Nanobody variants against a Planctomycetota HIT domain protein

A helix lysine anchored the site on this HIT domain-containing protein from Planctomycetota: all three CDR loops of the starting nanobody touched it. Every structure and binding outcome here was computed, and none was measured.

Target sequence: MQYIDQIREDECFLCDAIGAESSQDAQNLVLWRTPYCFAICNRFPYTNGHLLIAPIEHKAELSDLTREELLGLFDAVCKMQLLLKSVMNPDGFNIGLNFGRAAGAGLLEHLHIHIVPRWEGDTNFMPVIGDAKVIPESLSALYRRLRQALEKDTGRG

Starting nanobody: EVQLVESGGGLVQPGGSLTLSCAASGFTVRRSAMAWYRQAPGKKRELVAGILIAGYTEYMDSVKGRFTISRDNAKNSVYLQMNSLRAEDTAVYYCAADPYLQRDEYPYWGQGTLVTVSS

In silico complex, binder last:
């Protein structure tokens, strides 16, 4: 095969979420939009408050980012990390990217930065109830809490 | 509501110094991009200095090495230290904020403070 099905973007949930009308942001968990990037709640969080920050454009490599995308992306990471700190008071954060299938990335990559709030003892947060990971707050409650904090923080209340 | 209140303007001789202050309310300076703009009579408003949340600063070429933008997150304030002032620095200086990181323009502005550099 001389072509990969790269023109099919229908399996990129990040593109689907950011490409939808902003009236669907709550349903799609899109927390915040800027001209260069957006923040979205992870539907499969490691811990409560796990966010993804991604460029608007479907780009797979850090080297594909423009200067404005690089500055905007990392400034947004700073803003969201500080917002999470003020709202949830975690003990720390893991912030990073995954590339390649061995790191948990898919074949159709839309670059994104994970922001994972951490609490002491959360690595010992046992799979105590069989197969389920216990997250103390629903995604919809988390989304509303973060949206309210963001709106208060920006004067859009 | 969002408010930005500048102070510290005045009359100063060439070669002198001034510190402009911008007190912010209705949002958190620590989580906002902040900037100083200026406008001389009959001229377009121009970016003087900006500071990102991550702390990266930028300056217009004519003020590099003379002006310094800084912030005090505990006081929710932004400053512009202006040294070695020249007549061409005479303008109304405006504090601007972009707490939503829209980058293309700043949605919030102060009323401005006049700086006059004259003998």
């Amino acid at each position: 095969m001389q072509y990969i099905d790269q023109i099919r973007e229908d399996e990129c949930f990040l593109c689907d979420a950011i490409g939808a009308e902003s009236s669907q942001d709550a349903q799609n968990l899109v927390l915040w939009r800027t001209p260069y990037c957006f923040a979205i709640c992870n539907r499969f969080p490691y811990t409560n408050g796990h966010l993804l920050i991604a460029p608007i454009e479907h780009k797979a490599e850090l080297s594909d980012l423009t200067r404005e995308e690089l500055l905007g992306l990392f400034d947004a990471v700073c803003k969201m990390q500080l917002l999470l700190k003020s709202v949830m008071n975690p003990d720390g954060f893991n912030i990073g990217l995954n590339f390649g299938r061995a790191a948990g990335a898919g074949l159709l990559e839309h670059l994104h930065i994970h922001i994972v709030p951490r609490w002491e003892g959360d690595t010992n947060f046992m799979p105590v109830i069989g197969d389920a990971k216990v997250i103390p707050e629903s995604l919809s409650a988390l989304y509303r809490r973060l949206r309210q904090a963001l709106e208060k923080d920006t004067g859009r209340g | 509501e969002v408010q930005l209140v500048e102070s510290g303007g005045g009359l100063v001789q060439p070669g002198g110094s001034l510190t402009l202050s911008c007190a912010a309310s209705g949002f958190t300076v620590r989580r906002s991009a902040m900037a100083w703009y200026r406008q001389a009579p009959g001229k377009k408003r121009e970016l003087v200095a900006g500071i990102l949340i991550a702390g990266y600063t930028e300056y217009m070429d004519s003020v590099k090495g003379r002006f310094t933008i800084s912030r005090d997150n505990a006081k929710n304030s932004v400053y512009l230290q202006m040294n070695s002032l020249r007549a061409e620095d005479t303008a109304v200086y405006y504090c601007a904020a972009d707490p939503y990181l829209q980058r293309d323009e700043y949605p919030y502005w102060g009323q401005g403070t006049l700086v006059t550099v004259s003998s």

That lysine was target K79. Numbering runs sequentially along each chain and follows no antibody scheme. All edits were made in the binder, and each mutant was compared with the template, the best design up to that point.

The first mutant carried I53D in CDR2. The isoleucine had rested against target D75, C78 and K79, with a backbone hydrogen bond to D75. The prediction marked this as a far worse binder, and no reliable complex emerged. Putting a negative charge in a packed spot beside D75 was the likely problem.

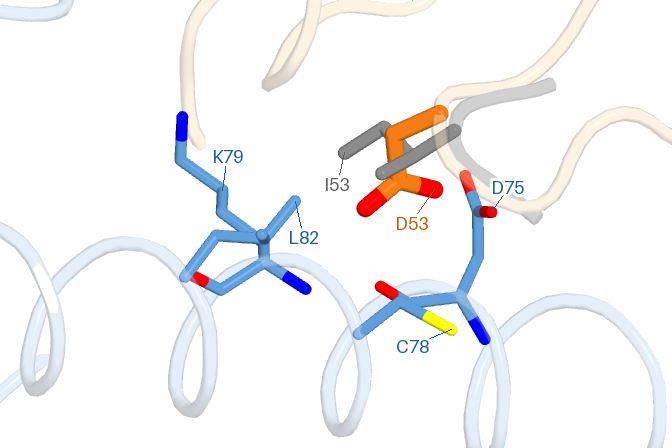
Close-up of I53D on the template's pose, with the old side chain in gray, the new one in orange and target D75, C78, K79 and L82 in blue. Dashes in these pictures mark polar contacts in a single prediction; a bond that most other predictions lack is treated as absent in the text.

R31N replaced a CDR1 arginine that touched target L82 and L83, formed a salt bridge with D153 and made a backbone hydrogen bond to K79. The mutant was predicted to bind about as well as the template, which stayed. Asparagine kept the K79 bond and hydrogen-bonded to D153, perhaps offsetting the lost salt bridge and leucine contacts.

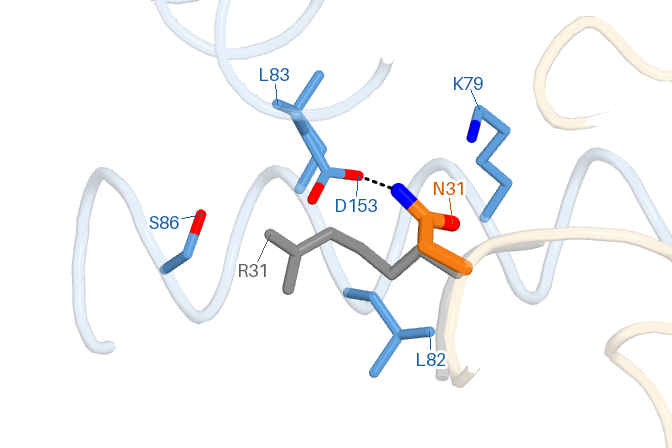
R31N with target K79, L82, L83 and D153.

I53V took one carbon from the isoleucine lying against target D75, C78 and K79. According to the structural model, it increased binding, and the mutant became the template. Valine kept the same partners, so the contacts did not explain the gain, although a smaller nonpolar group may have fitted the helix more easily.

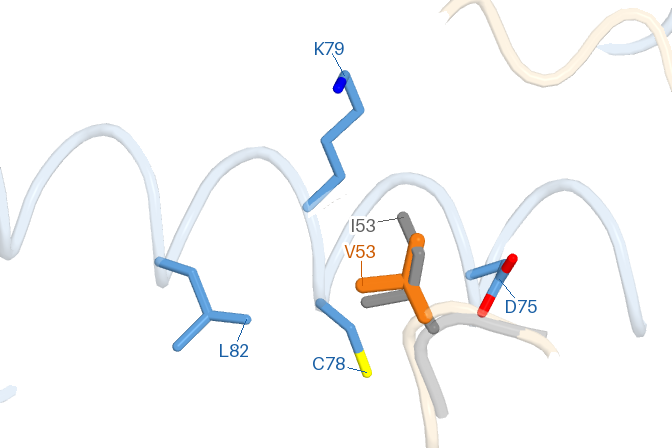
I53V with target D75, C78, K79 and L82.

L52Y put an aromatic ring in place of a CDR2 leucine that leaned on target D75. With it in place, computed binding was about the same, and leucine was retained. The tyrosine only grazed D75, while binder R103 gained a salt bridge to that residue, possibly in compensation.

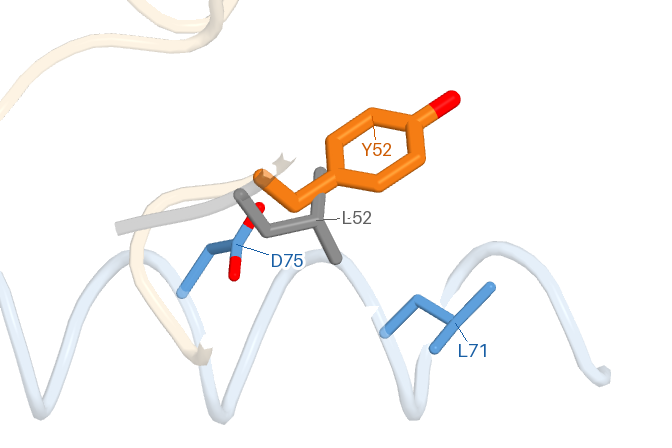
L52Y beside target L71 and D75.

Y100R changed a CDR3 tyrosine that touched target W32, T154 and R156, with a hydrogen bond to T154 and a backbone hydrogen bond to W32. The prediction was a probably neutral change, and it was not kept. Arginine preserved only the backbone bond and the T154 packing, suggesting that the ring was dispensable.

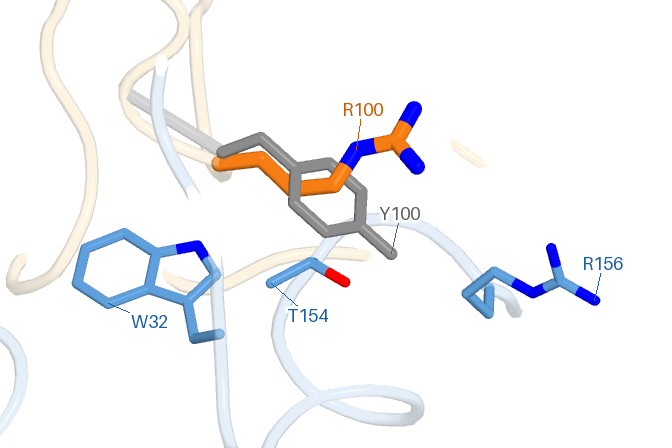
Y100R with target W32, T154 and R156.

Y100Q swapped the same tyrosine, set among target W32, T154 and R156, for glutamine. This variant was modelled as an equally effective binder and left the template unchanged. Glutamine kept the backbone bond and T154 packing and added hydrogen bonds to W32 and the backbone of target L150. These may have been cancelled by contacts that binder V2, F27 and T28 lost along target D153 to G155.

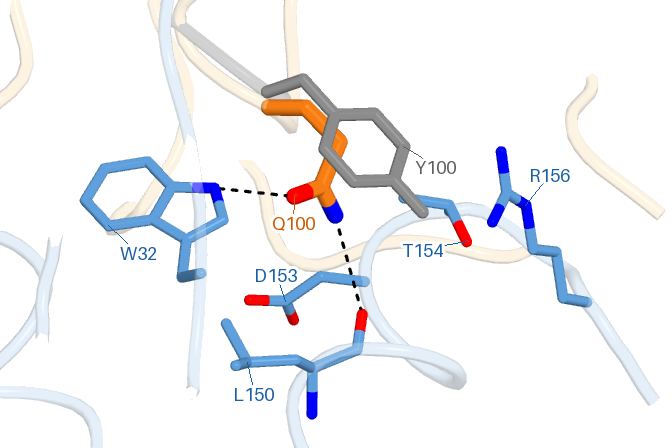
Y100Q with target W32, L150, T154 and R156.

Y100N put a shorter amide where the ring had met target W32, T154 and R156. In the model, binding was essentially unaffected, and tyrosine stayed. The same V2, F27 and T28 contacts were lost, but the W32 backbone bond and T154 packing survived. Shared by every residue tried here, those two were probably what mattered.

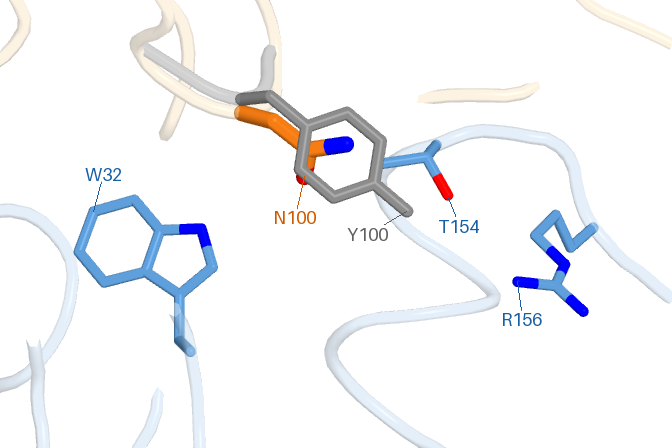
Y100N with target W32, T154 and R156.

A54P altered a CDR2 alanine that touched target C78 and made a backbone hydrogen bond to D75. With proline in place, the nanobody was expected to bind far worse, and it could not be placed with confidence. Proline has no backbone NH to donate, so it probably broke the D75 bond and may have distorted the loop.

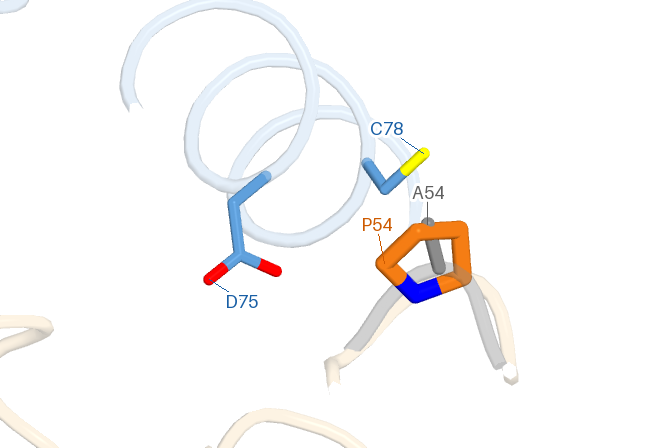
A54P beside target D75 and C78.

L101W enlarged a CDR3 leucine nestled among target W32, D75 and K79. The computed verdict was a much worse binder. There was no trustworthy pose to inspect, but the space between the target's strand and helix was probably too tight for tryptophan.

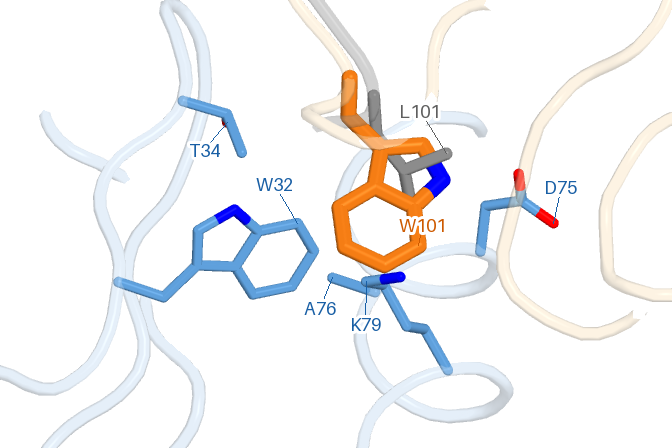
L101W on the template's pose, with target W32, T34, D75, A76 and K79.

P99L replaced a CDR3 proline that lay against target T154 and made a backbone hydrogen bond to K79. Relative to the template, this was a weaker predicted binder. Leucine kept both contacts, but framework residue V2 of the binder lost touch with target G155. Proline's rigidity may have helped hold the loop in shape.

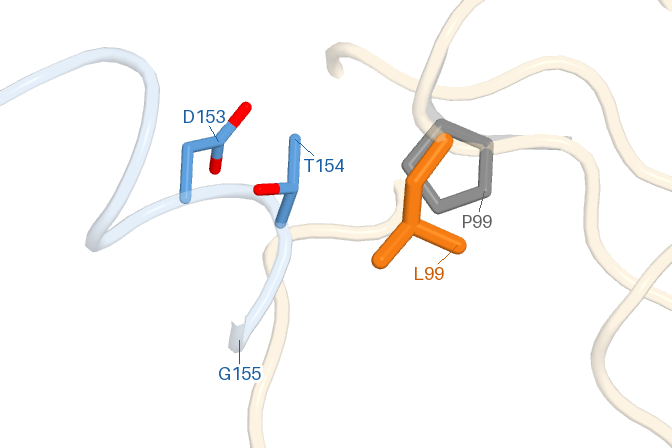
P99L near target D153, T154 and G155.

L52H put histidine in place of the leucine resting on target D75. According to the model, it sharply decreased binding, leaving no dependable complex. Tyrosine had been tolerated here, so neither bulk nor a ring alone accounted for the drop, and its cause remained unclear.

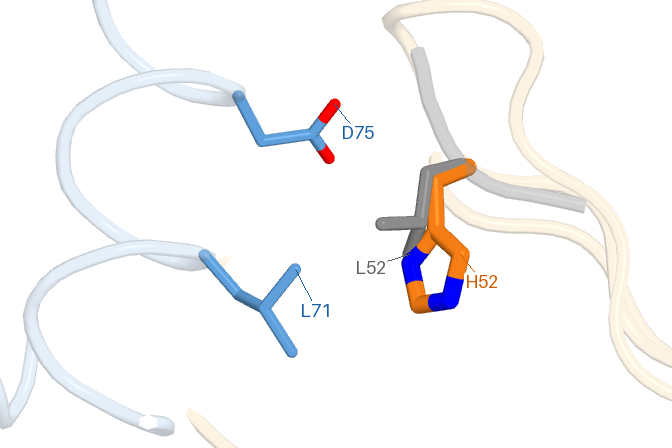
L52H on the template's pose, with target L71 and D75.

P107D introduced an acid at a CDR3 proline that had no consistent contact with the target. With this edit, the nanobody was predicted to bind better, and it became the template, still carrying I53V. The aspartate formed a salt bridge with target R156, while binder Q102 and Y108 gained hydrogen bonds to the backbones of target R33 and G155, respectively. The charge pair probably helped, perhaps along with a resettling of the loop.

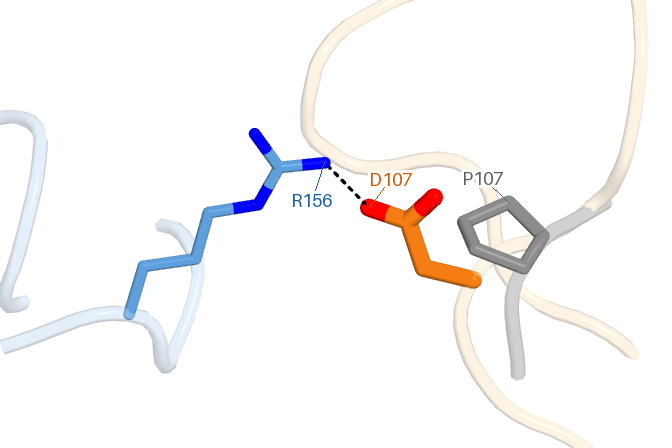
P107D with target R156.

R103W replaced a CDR3 arginine that lay against target Y36 and formed a salt bridge with E68. It was computed to be roughly neutral and was not carried forward. Tryptophan covered target Y36, L71 and G72, while binder L101 lost its contact with target D75. The broader packing plausibly made up for the missing charge pair.

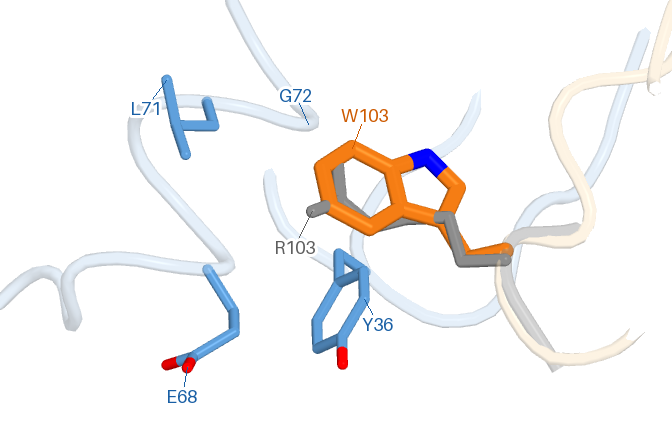
R103W with target Y36, E68, L71 and G72.

R103M exchanged that arginine, the partner of target Y36 and E68, for a flexible nonpolar chain. The mutant about matched the template in predicted binding and did not replace it. Methionine reached target Y36 and G72, and contacts shifted along binder Y100 to Q102. Again, packing seemed able to stand in for the salt bridge.

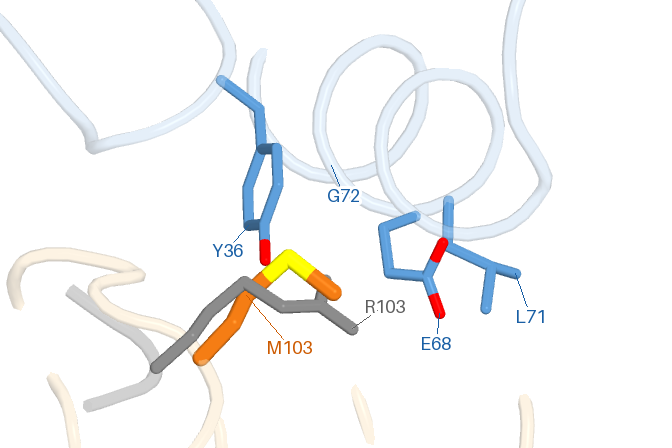
R103M with target Y36, E68, L71 and G72.

R103N put a short polar residue where the arginine had reached target Y36 and E68. The structural model indicated decreased binding. Asparagine touched only Y36, so it probably gave up the salt bridge without gaining any packing in return.

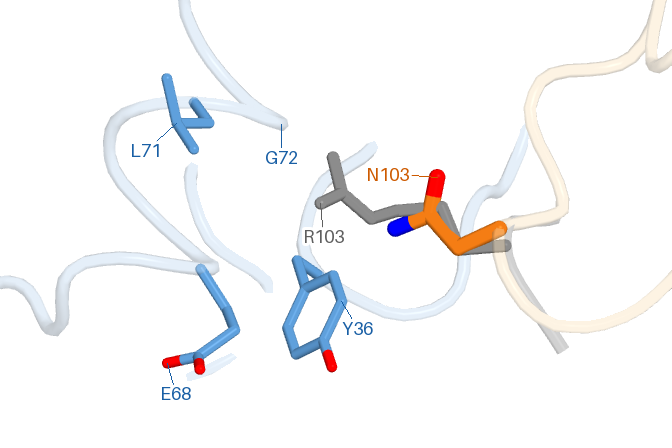
R103N with target Y36, E68, L71 and G72.

R31T shortened the CDR1 arginine that contacted target K79, L82 and L83 and paired with D153. With threonine in place, the nanobody was expected to bind better, and the edit was kept. Threonine preserved the K79 backbone bond, hydrogen-bonded to D153 and still touched L82. That leucine contact, which asparagine had lacked, may have combined with a compact shape to give it the edge.

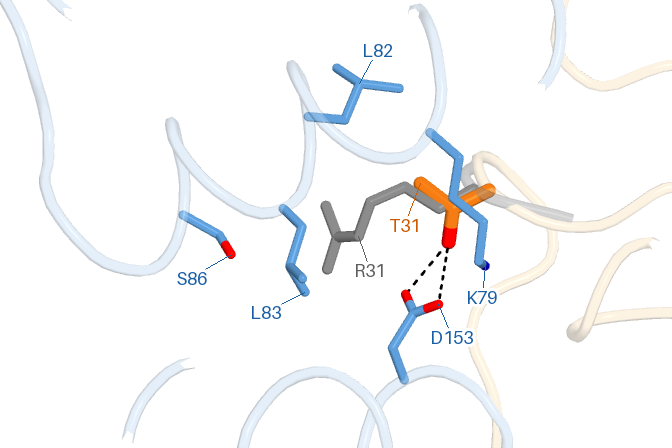
R31T with target K79, L82, L83 and D153.

The best design overall carried R31T, I53V and P107D. It was predicted to bind far better than the start, and its interface was modelled with confidence.

Final nanobody: EVQLVESGGGLVQPGGSLTLSCAASGFTVRTSAMAWYRQAPGKKRELVAGILVAGYTEYMDSVKGRFTISRDNAKNSVYLQMNSLRAEDTAVYYCAADPYLQRDEYDYWGQGTLVTVSS

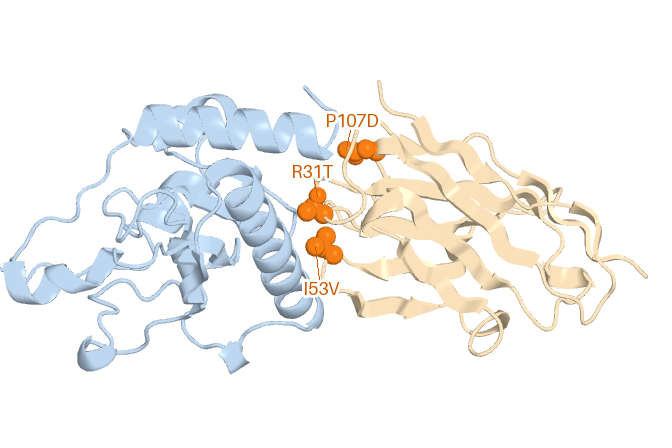
The whole final complex, with the target in pale blue, the binder in pale orange and the side chains changed by R31T, I53V and P107D as orange spheres.

The predictions favored a binder that gripped the target helix through backbone hydrogen bonds, from binder positions 53 and 54 to target D75 and from 31 and 99 to target K79. The preferred side chains around that grip were modest in size: valine at 53, alanine at 54, proline at 99, leucine at 101, and threonine at 31 to meet both target L82 and D153. Farther out, the models favored an acid at binder 107 facing target R156, and a long or large side chain at 103, charged or not, against target Y36. Binder position 100 accepted several polar residues, and 52 took leucine or tyrosine. The changes to avoid were aspartate at 53, proline at 54, tryptophan at 101 and histidine at 52, followed by the less costly leucine at 99 and asparagine at 103.